The target was a histidine-containing phosphotransfer protein from Trebouxiophyceae, with the sequence: MAAAAAAVEASIQQLLAQSVQEGLLDDQFLQLIQLQDESNPDFVLEVVELYFEDSATKIDTLQQKLAEAAPSYAQVDALVHQFKGSSASFGAHTMAMLCVQLRDACHAHNQAACQQLVAQLRDSFAVLKARLEQFMALETQRKQLGGQ

The starting design was a 63-residue helical minibinder, with the sequence: NNDEPLTEKQKRDLEILARLFSGLYKRSGDQEKEIENMLDWVGSYKNKRFRREHLKKFFKKIQ

Structure prediction before any mutation:
């Protein structure tokens, strides 16, 4: 039991270290993890799920707005600004960087570049979602081994 | 309708966000920054008056 729990904990730390090394996550996410305690044992899961829901909605809305023949770049810019903010607060480094690039393309009124960057946001979001689903599965396993 | 009350899901999500940003506020010491960060997460909510009002009330209560 102790050896199995230690192995799962090591796997969690390795996955987090790799995700930070790749730039998928940054130290902000590690700080988020430290806010979880015995009073709020599902806190990280709740924040991750909320980020997924909000991000999926923002990506879909961006795609729809940028598909219009004459996009409202003011509306796109406002939404990307919010998306950059939520991604930075969560610690989704690649997502936040792509939002910066999308704001630049939006300010240039470059519809094709904006559409390509939204596609990159969607791809990066899929990678992040898969990685965090692995993280949450390991966390569940750790909790079951440590305190069932 | 921009004046609709918050749904129960929205209230629950705001409480999660308030816990997140209260923890970050304790580190930064800048409450207004953390409230604005929370609003970035809820940008799709239609009733901004109730959203902002709820966040400020909850944030004060947990300090």
């Amino acid at each position: 039991m102790a050896a199995a729990a230690a192995a799962v904990e090591a796997s969690i730390q390795q996955l987090l270290a790799q995700s930070v090394q790749e730039g998928l996550l940054d130290d902000q996410f590690l700080q988020l993890i430290q806010l979880q305690d015995e009073s709020n044992p599902d806190f990280v899961l709740e924040v991750v799920e909320l980020y997924f829901e909000d991000s999926a909605t923002k990506i879909d809305t961006l795609q729809q707005k940028l598909a219009e023949a004459a996009p409202s770049y003011a509306q796109v810019d406002a939404l990307v600004h919010q998306f950059k903010g939520s991604s930075a607060s969560f610690g989704a480094h690649t997502m936040a960087m792509l939002c910066v690039q999308l704001r630049d393309a939006c300010h240039a009124h470059n519809q094709a570049a904006c559409q390509q960057l939204v596609a990159q946001l969607r791809d990066s979001f899929a990678v992040l979602k898969a990685r965090l689903e692995q993280f949450m599965a390991l966390e569940t396993q750790r909790k079951q081994l440590g305190g069932q | 309708n921009n004046d609709e009350p918050l749904t129960e899901k929205q209230k629950r999500d705001l409480e999660i966000l308030a816990r997140l940003f209260s923890g970050l506020y304790k580190r930064s010491g800048d409450q207004e920054k953390e409230i604005e960060n929370m609003l970035d997460w809820v940008g799709s909510y239609k009733n901004k008056r109730f959203r902002r009002e709820h966040l400020k009330k909850f944030f004060k209560k947990i300090q």

The site lay mainly on the target's helices, where a hydrophobic patch of Leu32, Phe43, Val47, Leu50 and Tyr51 adjoined the acidic Glu46, Glu53 and Asp54 and the small Gly85, Ser86 and Ser89. The binder met it with its first two helices. Structures and outcomes alike came from computational prediction, and none was measured in the laboratory. Each variant was made by substitution in the best binder so far, termed the template, and compared with it.

The first variant, D13K, replaced an aspartate in the binder's first helix that lay against target Leu50 and near the like charge of target Glu53. Swapped into the template, it was predicted to impair binding severely. No reliable complex emerged, although the reversal might have relieved a repulsion. The aspartate may instead have supported its own helix, one turn from Lys9.

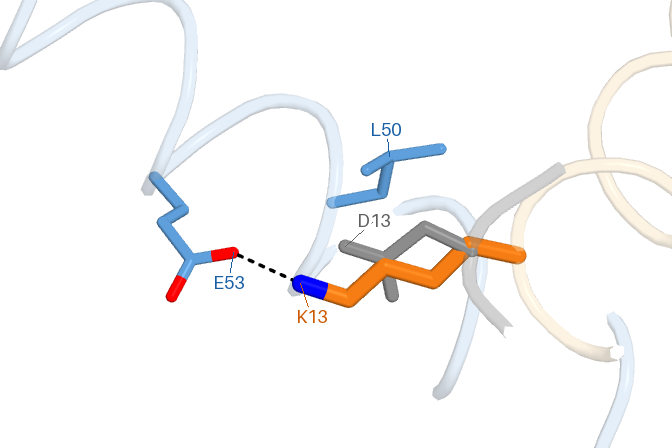
D13K, with the old side chain in gray, the new one in orange, and target Leu50 and Glu53 in blue. Here and below, any dashes link polar atoms that lie close in one sampled model; the text goes by what most predictions agree on, which may be fewer bonds.

F21N altered a first-helix phenylalanine that rested on target Ser89. When it was introduced, predicted binding declined. Asn21 made no lasting contact with the target, suggesting that its short side chain could not span the gap filled by the ring.

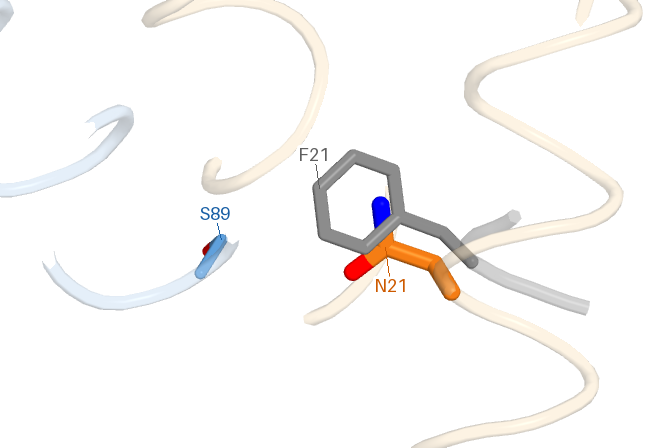
F21N beside target Ser89.

F21Y added a hydroxyl to the same ring facing target Ser89. Its effect on modelled binding was strongly favorable, and the variant became the template. Tyr21 formed a hydrogen bond with that serine, and probably benefited from keeping the aromatic reach while offering a polar partner at its tip.

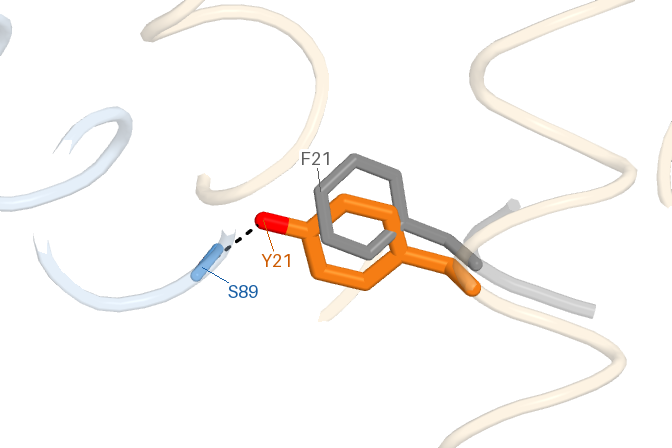
F21Y beside target Ser89.

N1Q, R12K and E34L changed the binder's amino terminus, first helix and second helix, respectively, at positions without steady target contacts. Against the template, the combination was computed to bind more strongly, and all three were carried forward. Lys12 formed a salt bridge with target Glu46, and binder Leu24 and Tyr25 reached target Ser89, while binder Trp41 and Ser44 lost contact with target Val47 and Thr57, respectively. The charge pair may have helped, but its contribution was not isolated.

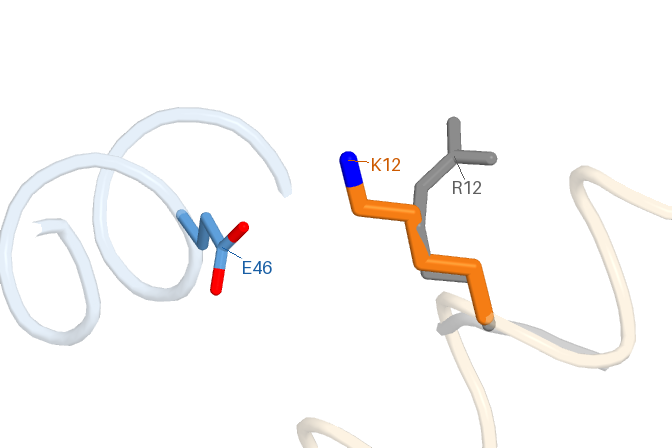
R12K beside target Glu46.

L24F enlarged a first-helix leucine that touched target Gln31, Leu35 and Ser89. Placed in the template, it greatly weakened predicted binding. Phe24 lay against target Gln28, Gln31, Leu32 and Leu35, but despite some gains elsewhere, the binder lost its Lys12 salt bridge and both Tyr25 hydrogen bonds. The bulkier ring probably shifted the helix.

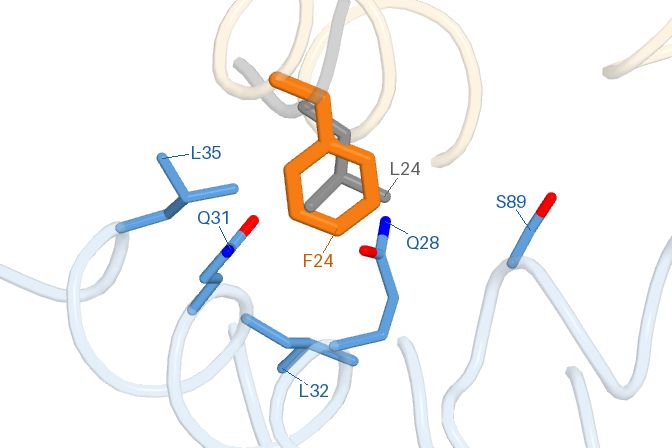
L24F among target Gln28, Gln31, Leu32, Leu35 and Ser89.

K61A shortened a third-helix lysine that had no steady partner on the target. On its introduction, predicted binding held about level, and the template was retained. Ala61 likewise made no contact, consistent with a position outside the interface.

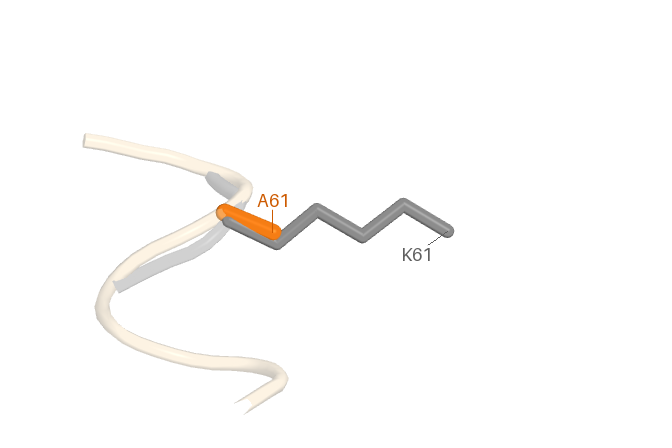
K61A, with no target residue near enough to be drawn.

K9N, L24H and Y25H altered three contacts of the first helix. Lys9 had paired with target Glu53, Leu24 had touched target Gln31, Leu35 and Ser89, and Tyr25 had hydrogen-bonded to target Gln28 and Ser89. Their joint effect on computed binding was highly detrimental. The binder could not be placed with confidence, perhaps because a charge pair and a hydrophobic contact were disturbed together.

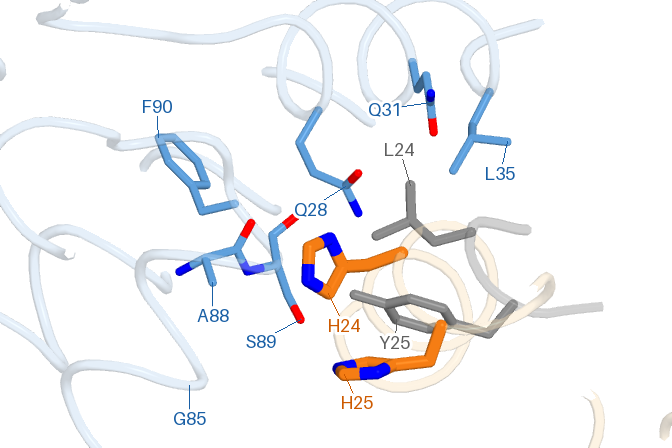
L24H and Y25H laid onto the template's pose, near target Gln28, Gln31, Leu35 and Ser89.

R19H, L24M and Y25N changed the same leucine and tyrosine along with first-helix Arg19, which leaned on target Phe43. Relative to the template, predicted binding was far weaker. His19 kept that contact and added a hydrogen bond to the backbone of target Leu35, but Met24 touched only target Gln28, and Asn25 disengaged. Losses at these two positions plausibly outweighed the gain, although no substitution could be blamed alone.

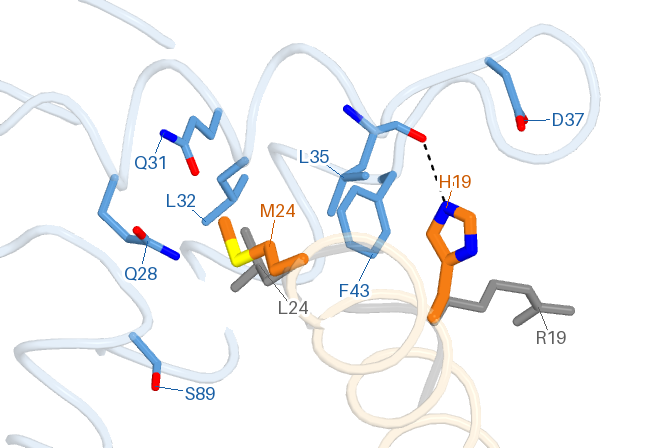
L24M and R19H, with target residues including Gln28, Leu35 and Phe43.

D13F, L20I and W41Y involved both contacting helices. Asp13 had adjoined target Leu50 and Glu53, Leu20 had covered target Leu32 and Phe43, and second-helix Trp41 had nestled among target Leu50, Tyr51, Ser86 and Phe90. Swapped into the template, the set sharply impaired modelled binding. No dependable pose remained. A smaller ring at 41, a β-branched residue at 20 or loss of the aspartate could each have contributed.

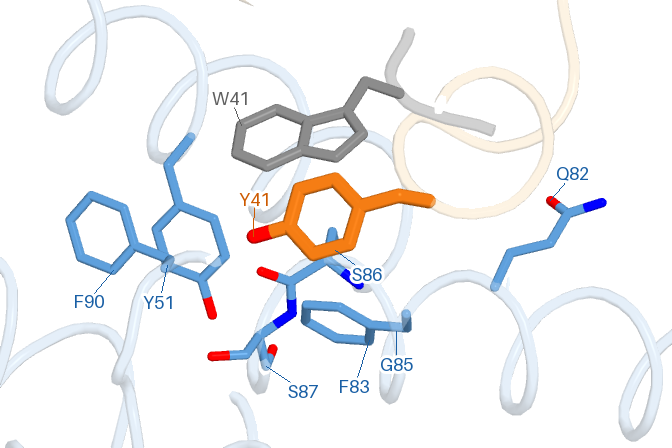
W41Y laid onto the template's pose, near target Tyr51, Gly85, Ser86 and Phe90.

Y21F removed the hydroxyl through which the binder's Tyr21 bonded to target Ser89. When this reversion was introduced, predicted binding fell. Phe21 only grazed the serine, and binder Leu24 lost contact with it, supporting the inference that the hydroxyl helped seat this part of the helix.

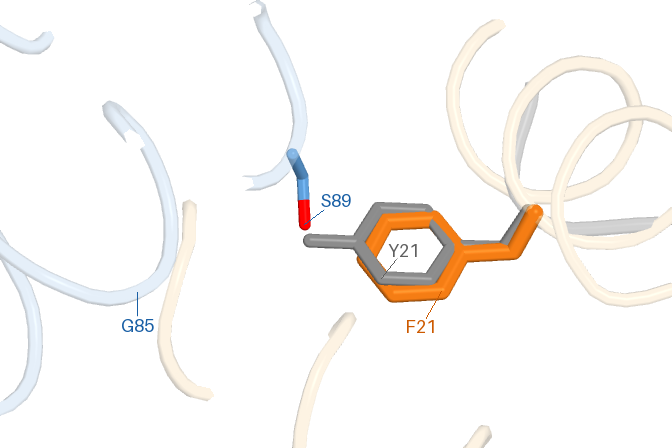
Y21F beside target Gly85 and Ser89.

V42N replaced a second-helix valine in marginal contact with target Asp54. The effect on expected binding was detrimental. Asn42 merely brushed target Asp54 and Lys58. Elsewhere in the binder, Arg19 and Asp40 gained contacts while Leu24 and Tyr25 lost some, so the valine may have helped position the helices through nonpolar packing.

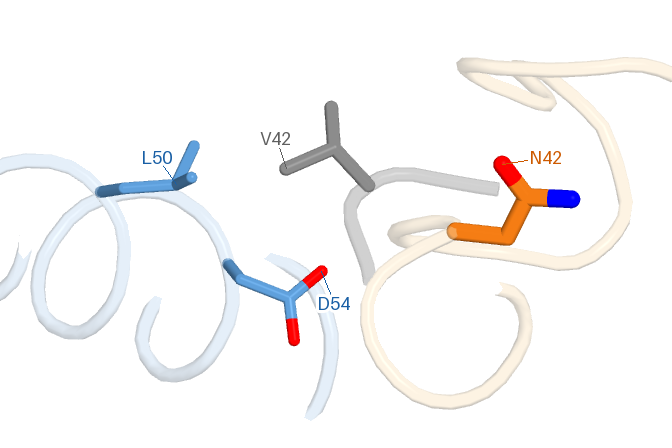
V42N near target Leu50 and Asp54.

Y45F, in a binder loop, was combined with K56E and F59K in the third helix, none of the original residues having a steady target contact. Compared with the template, predicted binding was stronger, and all three were adopted. The new residues made no steady contacts either. However, binder Ile16 reached target Leu50, Arg19 reached target Asn40, and Arg27 hydrogen-bonded to target Gln31, while binder Tyr25 lost both hydrogen bonds and Leu24 left target Ser89. An indirect adjustment of the fold seemed likely, but could not be assigned to one substitution.

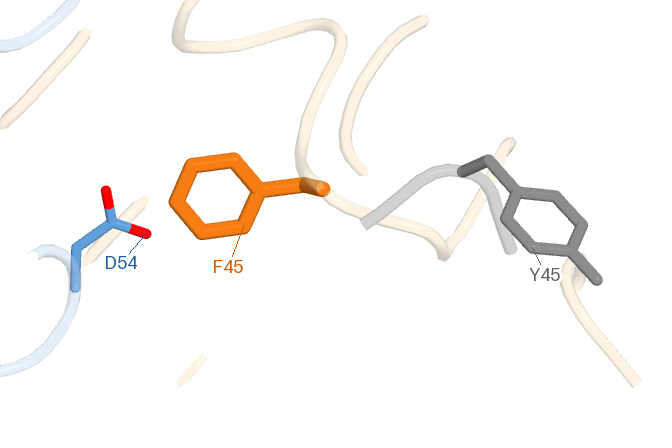
Y45F near target Asp54, with the previous binder laid onto the new pose.

R19P replaced the arginine that now lay against target Asn40 and Phe43. In the template, this substitution was predicted to impair binding greatly. No credible complex was obtained. Proline lacks the amide hydrogen needed for helical bonding and probably distorted the middle of the first helix.

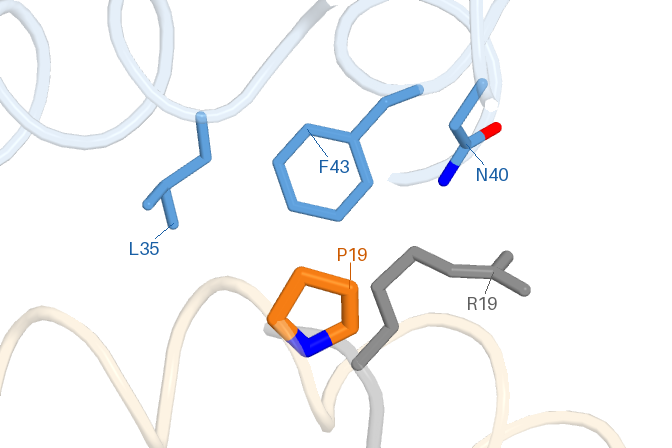
R19P near target Leu35, Asn40 and Phe43.

K9S, I16P and R27E spanned the first helix, where Lys9 had paired with target Glu53, Ile16 had touched target Glu46, Val47 and Leu50, and Arg27 had engaged target Gln31 and Gln34. When they were introduced, computed binding declined steeply. The binder's placement became uncertain. Another proline within the helix was a plausible cause, though inseparable from the two changes in charge.

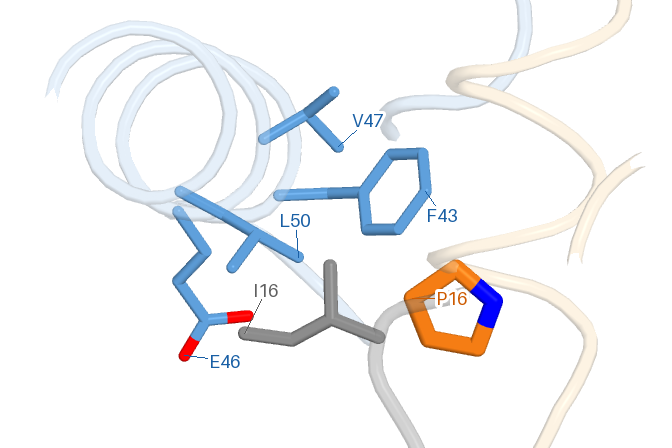
I16P laid onto the template's pose, near target Phe43, Glu46, Val47 and Leu50.

R27N changed only the arginine that bonded to target Gln31 and rested on target Gln34. Its effect on predicted binding was essentially neutral, and it was not adopted. Asn27 kept neither contact, implying that these polar interactions, probably exposed to solvent, contributed little.

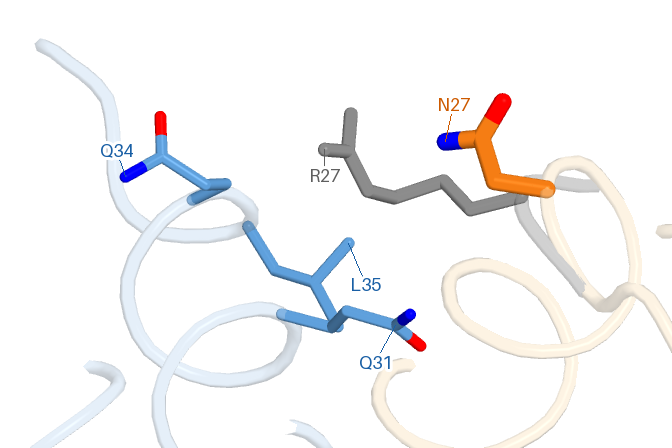
R27N near target Gln31, Gln34 and Leu35.

E8K and S22A, at first-helix positions without steady target contacts, accompanied L24F, whose leucine now touched target Gln31 and Leu35. Against the template, modelled binding was much weaker. Phe24 again spread onto target Gln28 and Leu32, and binder Arg27 and Asn37 gained contacts, but Tyr21 parted from target Ser89 and binder Trp41 from target Asp54. The resemblance to L24F alone suggested that the ring had again displaced more useful interactions.

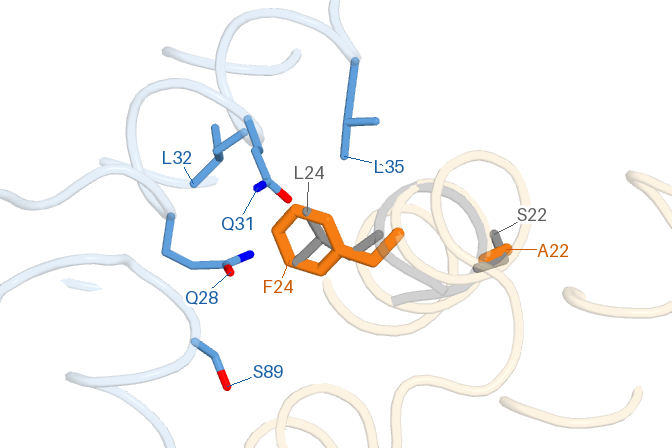
L24F and S22A, with target Gln28, Gln31, Leu32, Leu35 and Ser89.

A18V, Y21F and N37D changed a first-helix alanine with no steady target contact, the tyrosine bonded to target Ser89, and a second-helix asparagine lying on target Gly85. Swapped in together, they left predicted binding about the same, and the template was kept. Phe21 touched the serine without a hydrogen bond, Asp37 stayed on the glycine, and binder Trp41 lost target Leu50. These contacts did not explain why removal of the hydroxyl was tolerated here.

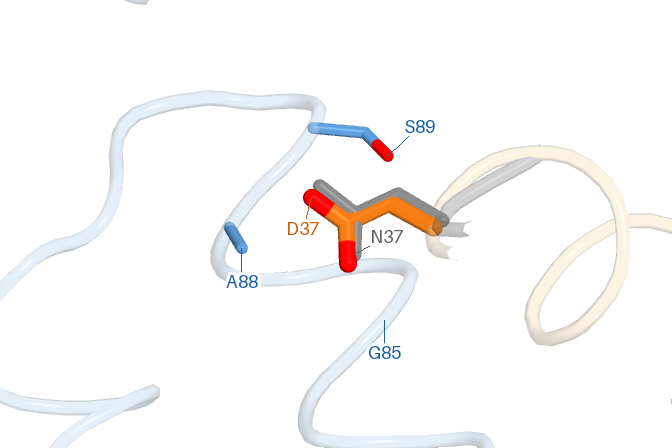
N37D near target Gly85, Ala88 and Ser89.

A18V was also made alone, again replacing the noncontacting alanine. When it was introduced, expected binding held steady, and the template was unchanged. Val18 did not engage the target. This left N37D as a possible compensation for Y21F in the preceding variant, although it was never isolated and the template had changed since the single reversion.

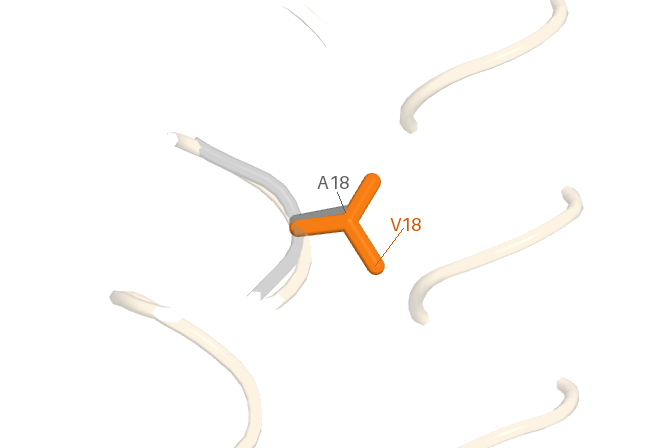
A18V, with no target residue close enough to be shown.

The best design overall therefore carried N1Q, R12K, F21Y, E34L, Y45F, K56E and F59K. It had a confidently modelled interface and was predicted to bind far better than the starting design. Its sequence was: QNDEPLTEKQKKDLEILARLYSGLYKRSGDQEKLIENMLDWVGSFKNKRFRREHLEKFKKKIQ

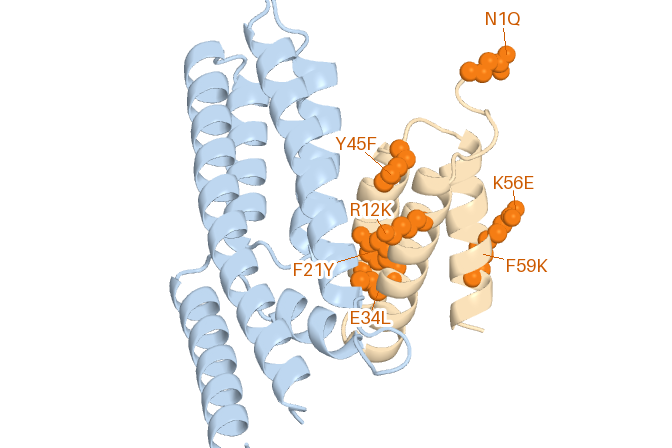
The final complex, with the target in pale blue, the binder in pale orange, and side chains differing from the start as orange spheres.

Taken together, the predictions favored a binder whose first helix laid the aliphatic Ile16, Leu17, Leu20 and Leu24 across target Leu32, Leu35, Phe43, Val47 and Leu50, and whose second helix set the large ring of Trp41 against target Leu50, Tyr51 and Ser86. The clearest single gain came from tyrosine at binder position 21, which combined aromatic reach with a hydrogen bond to target Ser89. The binder's Asp13, Leu24 and Val42 were each preferred to the single replacements tried, whereas its Ile16, Leu20, Trp41 and Lys9, the partner of target Glu53, were changed only in combinations, and its Leu17 never. Binder positions 18, 27 and 61 tolerated substitution, and changes away from the interface could help as a group. The predictions disfavored proline within the first helix, lysine at 13, phenylalanine at 24 and asparagine at 21 or 42, and they did not reward new contacts made at the expense of the first helix's established fit.